Mutating a nanobody against the chloroplast ATP synthase epsilon chain

Target, the chloroplastic ATP synthase epsilon chain: MSIHISIIAPDRTVWDANAEEVILPSSTGQLGILKGHAPLLTALDIGVMRVRVDRDWTPIVLLGGFAEIENDELTILVNGAEEASQIDRDQAQRDLEEMTVKFNEATTNKERIEATQNLRKARARLQAVSA

Starting nanobody: EVQLQASGGGLVQAGGSLRLSCAASGSFSGRLRWAWYRQSPGKERELVAKSYGTWTRYADSVKGRFTISNDAAKNTVDLQMNSLKPEDTAVYYCNAIILGSDASGNYAISVWGQGTQVTVSS

Structure prediction before any mutation:
Amino acid sequence: MSIHISIIAPDRTVWDANAEEVILPSSTGQLGILKGHAPLLTALDIGVMRVRVDRDWTPIVLLGGFAEIENDELTILVNGAEEASQIDRDQAQRDLEEMTVKFNEATTNKERIEATQNLRKARARLQAVSA
Amino acid sequence: EVQLQASGGGLVQAGGSLRLSCAASGSFSGRLRWAWYRQSPGKERELVAKSYGTWTRYADSVKGRFTISNDAAKNTVDLQMNSLKPEDTAVYYCNAIILGSDASGNYAISVWGQGTQVTVSS
């Protein structure tokens, strides 16, 4: 009993596999997808997607985008994505510290927007490897 | 506001070819996910093809015969339709989803073009 998942960045397919359950970082909170889910289009936050095969969950960092589900096909179109297995925990911690400083130092509206997004990315990357 | 303009439909004999084109105009930022859908009389609208960057996907009924392509510089998508069959007769619609981000988060906007008729005769 499975759904087919495609995670697509503009330059590559990041993930293409079947899974039994997916939890998405939807704009309204965590969104769970199982086989038989009704058709849906939803925006995604910068956050951690989790994919289950049997009892194994795989965390994947998503850098925003959207998800479409229809007929047990889940298509996730993102600005970027990164599997937790590709993230170094110590580097993720250092990045979070650096982005926190940049967020505290931001003074213009443009700087605040960029710093907020970078901070969310850094938090998601650390969250993905800290489970 | 973003608008889509589709063109290239018409009447063609079975075995022939047509090329549909769809252009996005207006003010937008972010990446486009392109799609072509079609609707035959008495049937529900169905997906024909999707494109995002270099990624494409096709309905089984058109795989090998149709090719979707996009031009990011012009904000256009084309559908090259070869080996046409009477079953391909439908109104074809282009669709775009605009992907973007801002300080409030990520967003998606779905936009539809007007249909263009494709008629394939025996």
């Amino acid at each position: 009993m499975s759904i087919h998942i495609s995670i697509i960045a503009p330059d590559r397919t990041v993930w293409d596999a079947n899974a039994e359950e997916v939890i998405l970082p939807s704009s309204t909170g965590q969104l769970g997808i199982l086989k038989g889910h009704a058709p849906l289009l939803t925006a995604l936050d910068i956050g951690v997607m989790r994919v289950r095969v049997d009892r194994d969950w795989t965390p994947i960092v998503l850098l925003g985008g959207f998800a479409e589900i229809e007929n047990d096909e889940l298509t996730i179109l993102v600005n970027g994505a990164e599997e937790a297995s590709q993230i170094d925990r110590d580097q993720a911690q250092r990045d979070l510290e650096e982005m926190t400083v940049k967020f505290n130092e931001a003074t213009t509206n443009k700087e605040r927007i960029e710093a907020t997004q970078n901070l969310r990315k850094a938090r998601a990357r650390l969250q993905a490897v800290s489970a | 506001e973003v608008q889509l303009q589709a063109s290239g439909g018409g009447l063609v004999q079975a075995g022939g070819s047509l090329r549909l084109s769809c252009a996005a105009s207006g003010s937008f930022s972010g990446r486009l996910r392109w799609a072509w859908y079609r609707q035959s009389p008495g049937k529900e609208r169905e997906l024909v093809a999707k494109s995002y960057g270099t990624w494409t996907r096709y309905a089984d009924s058109v795989k090998g015969r149709f090719t979707i392509s996009n031009d990011a510089a012009k904000n256009t998508v084309d559908l090259q339709m070869n080996s046409l069959k009477p079953e391909d007769t439908a109104v074809y619609y282009c669709n775009a989803i605009i992907l973007g981000s801002d300080a409030s988060g990520n967003y998606a906007i779905s936009v539809w073009g007007q249909g263009t008729q494709v008629t394939v005769s025996s």

The nanobody sits on target strands that expose hydrophobic I8, L41, F66 and L77, with loop residue P10 and acidic E68 nearby. Every structure here is computed, and every verdict on binding is drawn from those models, with nothing measured.

Each round mutates the reference, meaning the best design so far, which is initially the starting nanobody. Mutations are always in the binder, and they carry forward only when the variant becomes the reference.

Q: Binder Y52 in CDR2 rests on target I8, P10 and L77, while A103 in CDR3 has no steady partner. What do Y52F and A103G do?

A: The pair is predicted to be tolerated, and the reference stays. F52 keeps those contacts and adds target A9, suggesting that the ring matters more here than its hydroxyl.

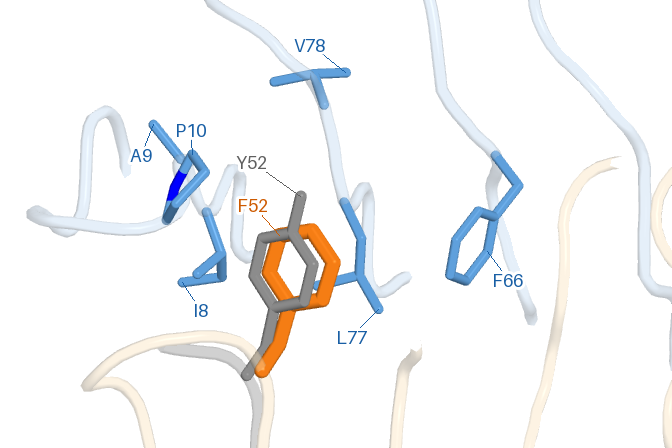
Y52F near target I8, A9, P10 and L77, with the old side chain gray, the new one orange and target residues blue. These views use one predicted model apiece and draw its polar contacts as dashes; the text counts only contacts that most of the models share.

Q: W55 in CDR2 lies against target I8 and T75, and D102 in CDR3 makes no lasting contact. How does W55I with D102Q fare?

A: It ranks lower, and the model cannot place the nanobody reliably. Losing the broad indole surface is the likelier cause, although the two mutations are not tested separately.

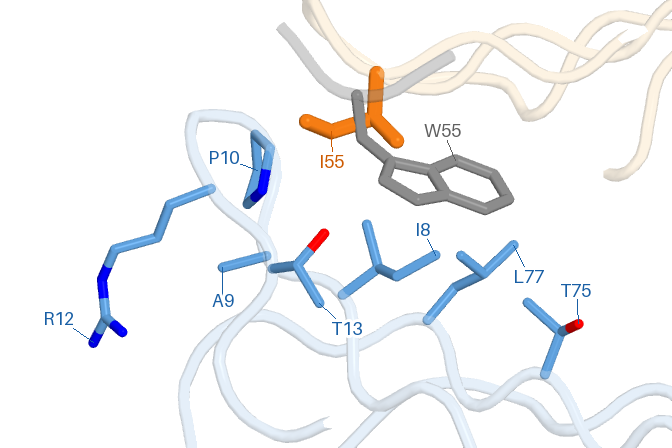
W55I beside target I8, T75 and L77.

Q: Binder Y52 covers target I8, P10 and L77, and its CDR2 neighbor G53 just grazes target P10. What follows from Y52G with G53T?

A: The predicted effect is negative, with no dependable binding pose. Glycine removes the ring, while threonine adds a branched side chain where the loop had none, so lost packing or backbone strain could be responsible.

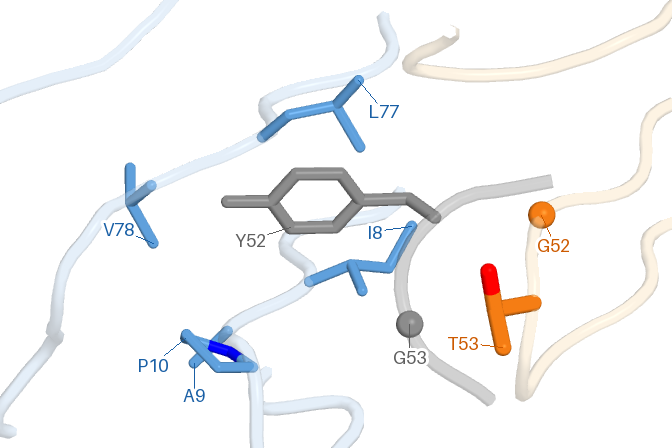
Y52G and G53T near target I8, P10 and L77.

Q: In CDR3, L99 touches target F66, and N106 skims target A43 and D45. Where does L99I with N106T rank?

A: About level with the reference, which is retained. I99 contacts target G65 and F66, while T106 meets target L44, G64 and G65 and forms backbone-mediated hydrogen bonds with L44 and D45. Other hydrogen bonds appear too, but binder R33 leaves target F66 and binder I97 leaves target L41, so gains and losses may cancel.

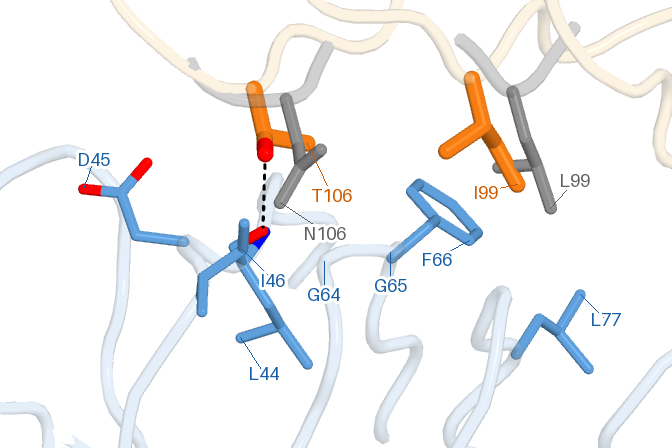
L99I and N106T with target L44, D45, G64, G65 and F66.

Q: R33 in CDR1 lies across target F66 and L77 and forms a salt bridge with target E68. What is the effect of R33K?

A: It is predicted to be severely damaging, and no convincing pose emerges. Positive charge alone is evidently insufficient. The slender, flexible lysine may cover this hydrophobic patch less well than arginine with its flat guanidinium group.

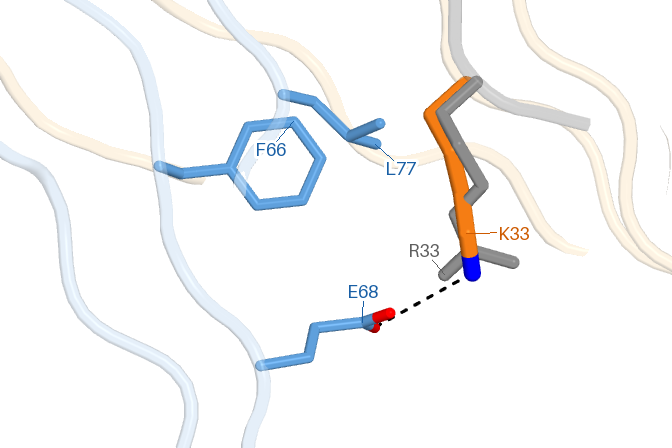
R33K next to target F66, E68 and L77.

Q: A103 in CDR3 has no consistent contact with the target. What does A103G do alone?

A: The calculation is essentially indifferent, so the reference stands. G103 also finds no partner, which probably explains why the methyl group is dispensable. Elsewhere, binder I97 picks up a contact with target E68.

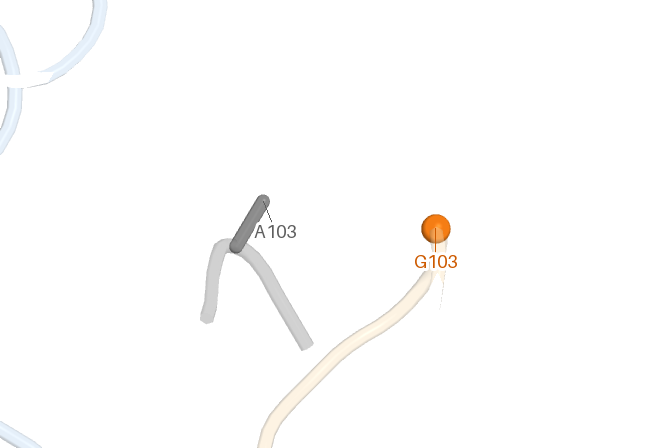
A103G, with the old binder laid onto the new pose and no target residue close enough to draw.

Q: Binder Y52 contacts target I8, P10 and L77. R57, also in CDR2, hydrogen-bonds to target S6 and pairs with target E73. How do Y52R and R57S perform?

A: They are strongly disfavored by the calculation, which yields no reliable pose. Putting a charge on a hydrophobic patch could be costly, as could losing the polar contacts of binder R57.

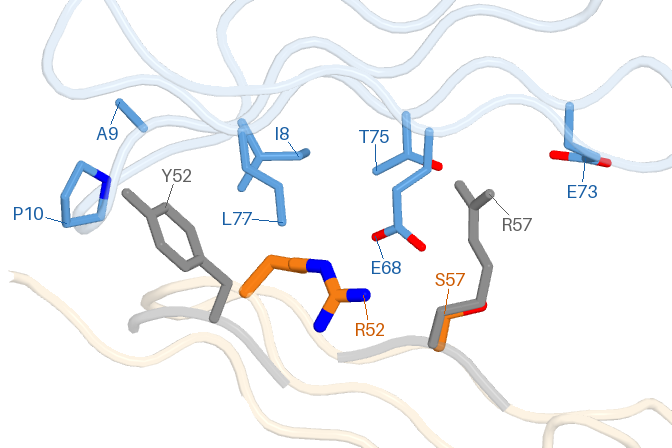
Y52R and R57S laid onto the earlier design's pose, near target I8, P10, E73 and L77.

Q: T54 in CDR2 brushes target P10 and D11, and N106 in CDR3 brushes target A43 and D45. What happens with T54I and N106Y?

A: Predicted affinity is higher, and this variant becomes the reference. I54 packs against target D11 and makes a backbone-to-backbone hydrogen bond with target P10. Y106 lies on target I46 and G64, with a backbone hydrogen bond to target D45. Larger side chains seem to engage two loosely held target loops, though neither mutation can be credited alone.

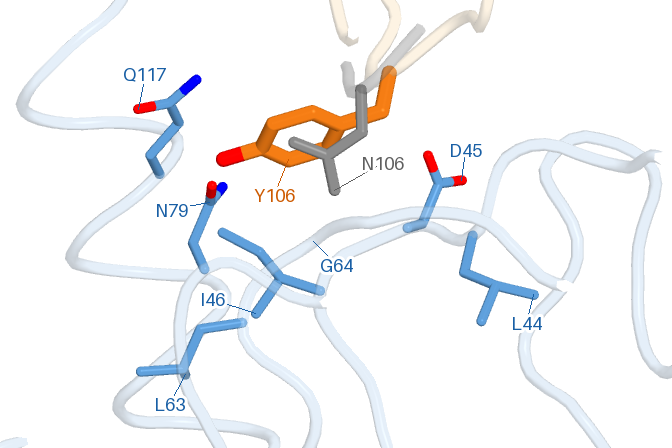
N106Y among target D45, I46, G64 and N79.

Q: Binder R33 touches target F66 and L77 and pairs with target E68. What does R33L do?

A: It is predicted to be advantageous and joins the reference. L33 gives up the salt bridge but keeps both hydrophobic contacts. Binder R57 now pairs with target E68, and binder L99 gains contact with target F66. Leucine probably suits this nonpolar patch better than arginine or lysine because it covers the surface without burying a charge.

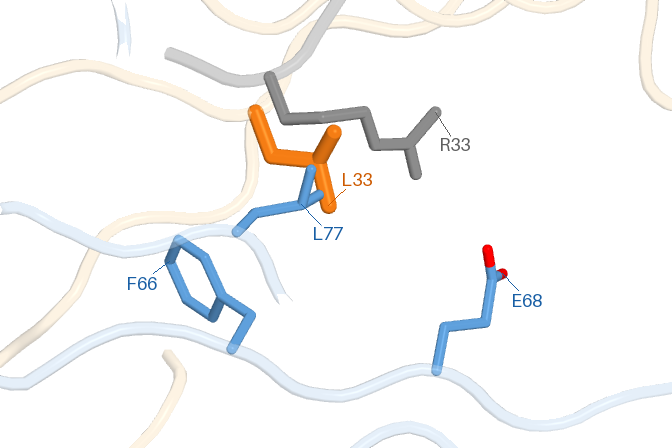
R33L beside target F66, E68 and L77.

Q: Binder Y52 now touches target P10, L77 and V78 and hydrogen-bonds to the V78 backbone. A108 in CDR3 touches target F66. How does Y52R with A108G compare?

A: It ranks far lower. The pose shifts, leaving R52 only glancing off target I8, A9 and L77, and G108 scarcely reaching target F66. Binder R31 and L33 lose target P10 and F66, respectively, despite new contacts elsewhere. A need for an aromatic ring at binder position 52 would fit, although each change there comes with a second mutation.

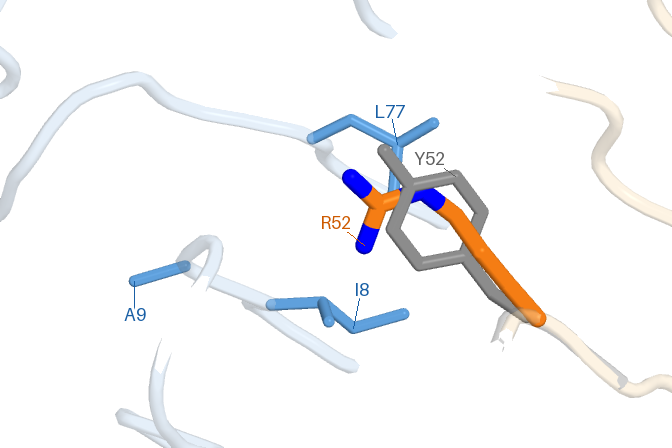
Y52R near target I8, A9 and L77, with the old binder laid onto the new pose.

Q: R31 in CDR1 leans on target P10, and binder L99 spans target G64, G65 and F66. What comes of R31Q with L99V?

A: Predicted affinity is much lower. Q31 still touches target P10, but V99 reaches only target G65 and F66. Binder I97 loses target L41, and binder A108 loses target F66. The shorter valine may loosen CDR3 packing, though a cost from R31Q cannot be excluded.

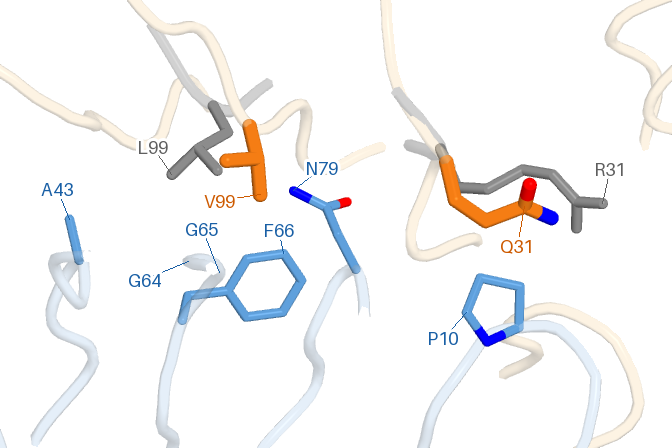
L99V and R31Q with target P10, G64, G65 and F66.

Q: In CDR3, I97 sits on target L41 and F66, while S101 has no stable contact. How do I97W and S101L fare?

A: The calculation favors them, and both enter the reference. W97 presents a larger surface to the same two residues, and L101 reaches I113 and Q117 on a target helix. Added hydrophobic burial plausibly outweighs the losses, which include a backbone hydrogen bond from binder A103 to target R120.

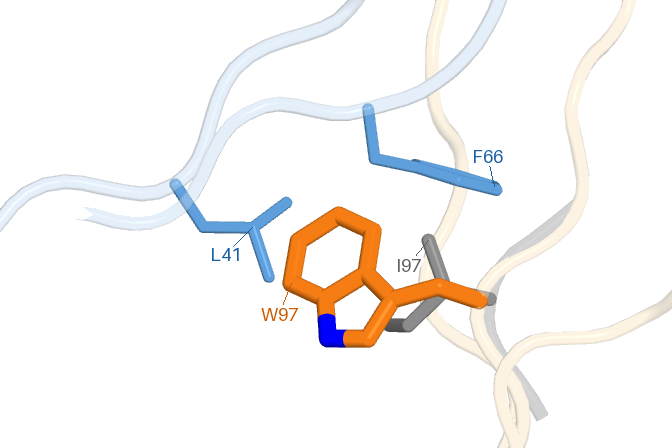
I97W against target L41 and F66.

Q: Binder G53 hardly meets target P10, while binder R57 pairs with target E68 and hydrogen-bonds to target T75. What do G53Y and R57K do?

A: The predicted effect is positive, and both are carried forward. Y53 lies against target P10, whereas K57 only grazes target E70. Binder R31 and Y106 gain hydrogen bonds to target N79, while binder Y52 loses its packing on target P10 and binder I54 its hydrogen bond there. Aromatic rings pack well on proline, which may explain the gain, but the mutations are not separated.

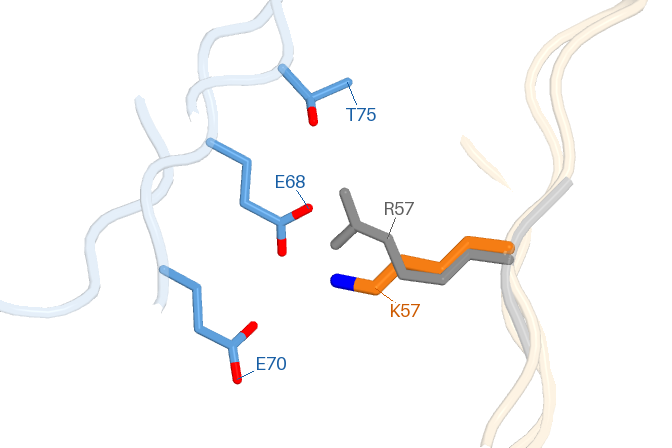
R57K near target E68, E70 and T75.

Q: Binder L33 contacts target F66 and L77, and binder Y53 contacts target P10. Where does L33I with Y53F rank?

A: It ranks lower. Both new residues keep those partners, but binder R31 loses target P10 and binder I54 loses target R12. The contacts do not reveal whether altered branching or the missing hydroxyl is responsible.

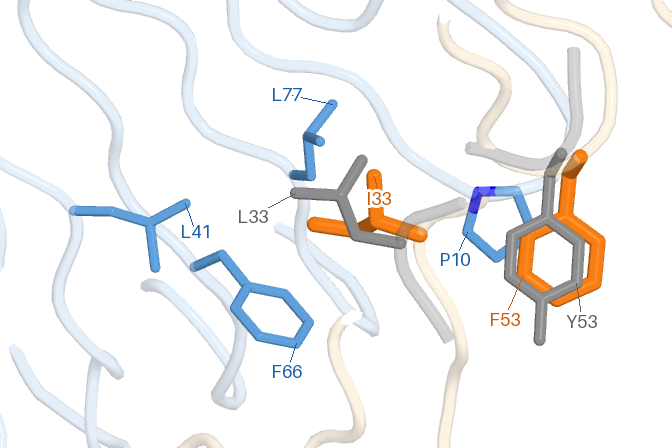
L33I and Y53F with target P10, F66 and L77.

Q: Binder W97 rests on target L41 and F66. What is the effect of W97I alone?

A: This reversion is disfavored by the calculation. I97 touches the same residues, so the difference probably lies in how fully the indole covers them. The single change shows that tryptophan contributes to predicted affinity in its own right.

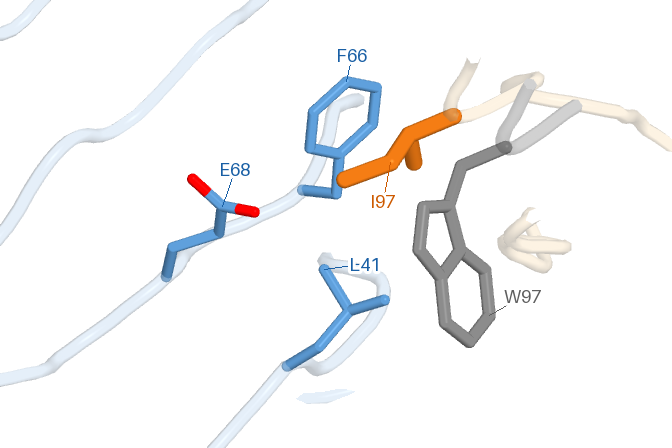
W97I beside target L41, F66 and E68.

Q: Binder L33 lies on target F66 and L77, and Y107 in CDR3 makes marginal contact with target A43. What follows from L33R with Y107M?

A: The pair is predicted to be highly damaging, and the nanobody has no trustworthy pose. Returning a charge to the hydrophobic patch probably hurts, but earlier designs dock with R33, so Y107M or the changed surroundings may contribute.

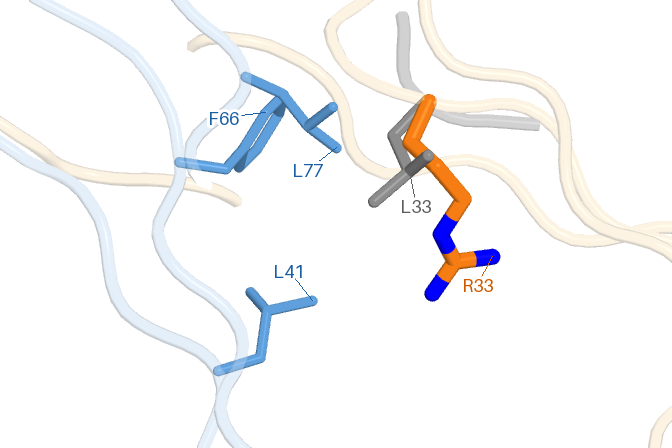
L33R laid onto the earlier design's pose, near target L41, F66 and L77.

The best design carries R33L, G53Y, T54I, R57K, I97W, S101L and N106Y. It ranks far higher than the start, and its interface is predicted with confidence.

Its sequence: EVQLQASGGGLVQAGGSLRLSCAASGSFSGRLLWAWYRQSPGKERELVAKSYYIWTKYADSVKGRFTISNDAAKNTVDLQMNSLKPEDTAVYYCNAWILGLDASGYYAISVWGQGTQVTVSS

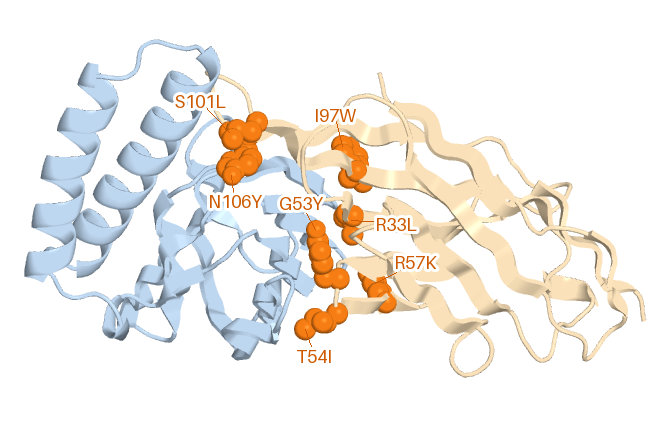
The whole final complex, with the target pale blue, the binder pale orange and side chains that differ from the start as orange spheres.

The predictions favor a binder that covers target L41, F66 and L77 with well-fitted hydrophobic side chains. The clearest evidence, from single mutations, supports leucine at binder position 33 and tryptophan at 97, with binder L99 and A108 also surrounding target F66. In CDR2, the favored pattern is aromatic residues at 52, 53 and 55 and isoleucine at 54, covering target I8, L77 and the P10 loop.

Around that core, binder Y106 meets target I46 and G64, binder L101 reaches the target helix, binder R31 hydrogen-bonds to target N79, and binder K50 keeps a salt bridge with target E68. These choices, like those in CDR2, rest on paired mutations or contacts alone and are less certain. The predictions argue against a positive charge at binder position 33, and against variants that remove the rings at 52 or 55 or shorten the side chains at 97 or 99.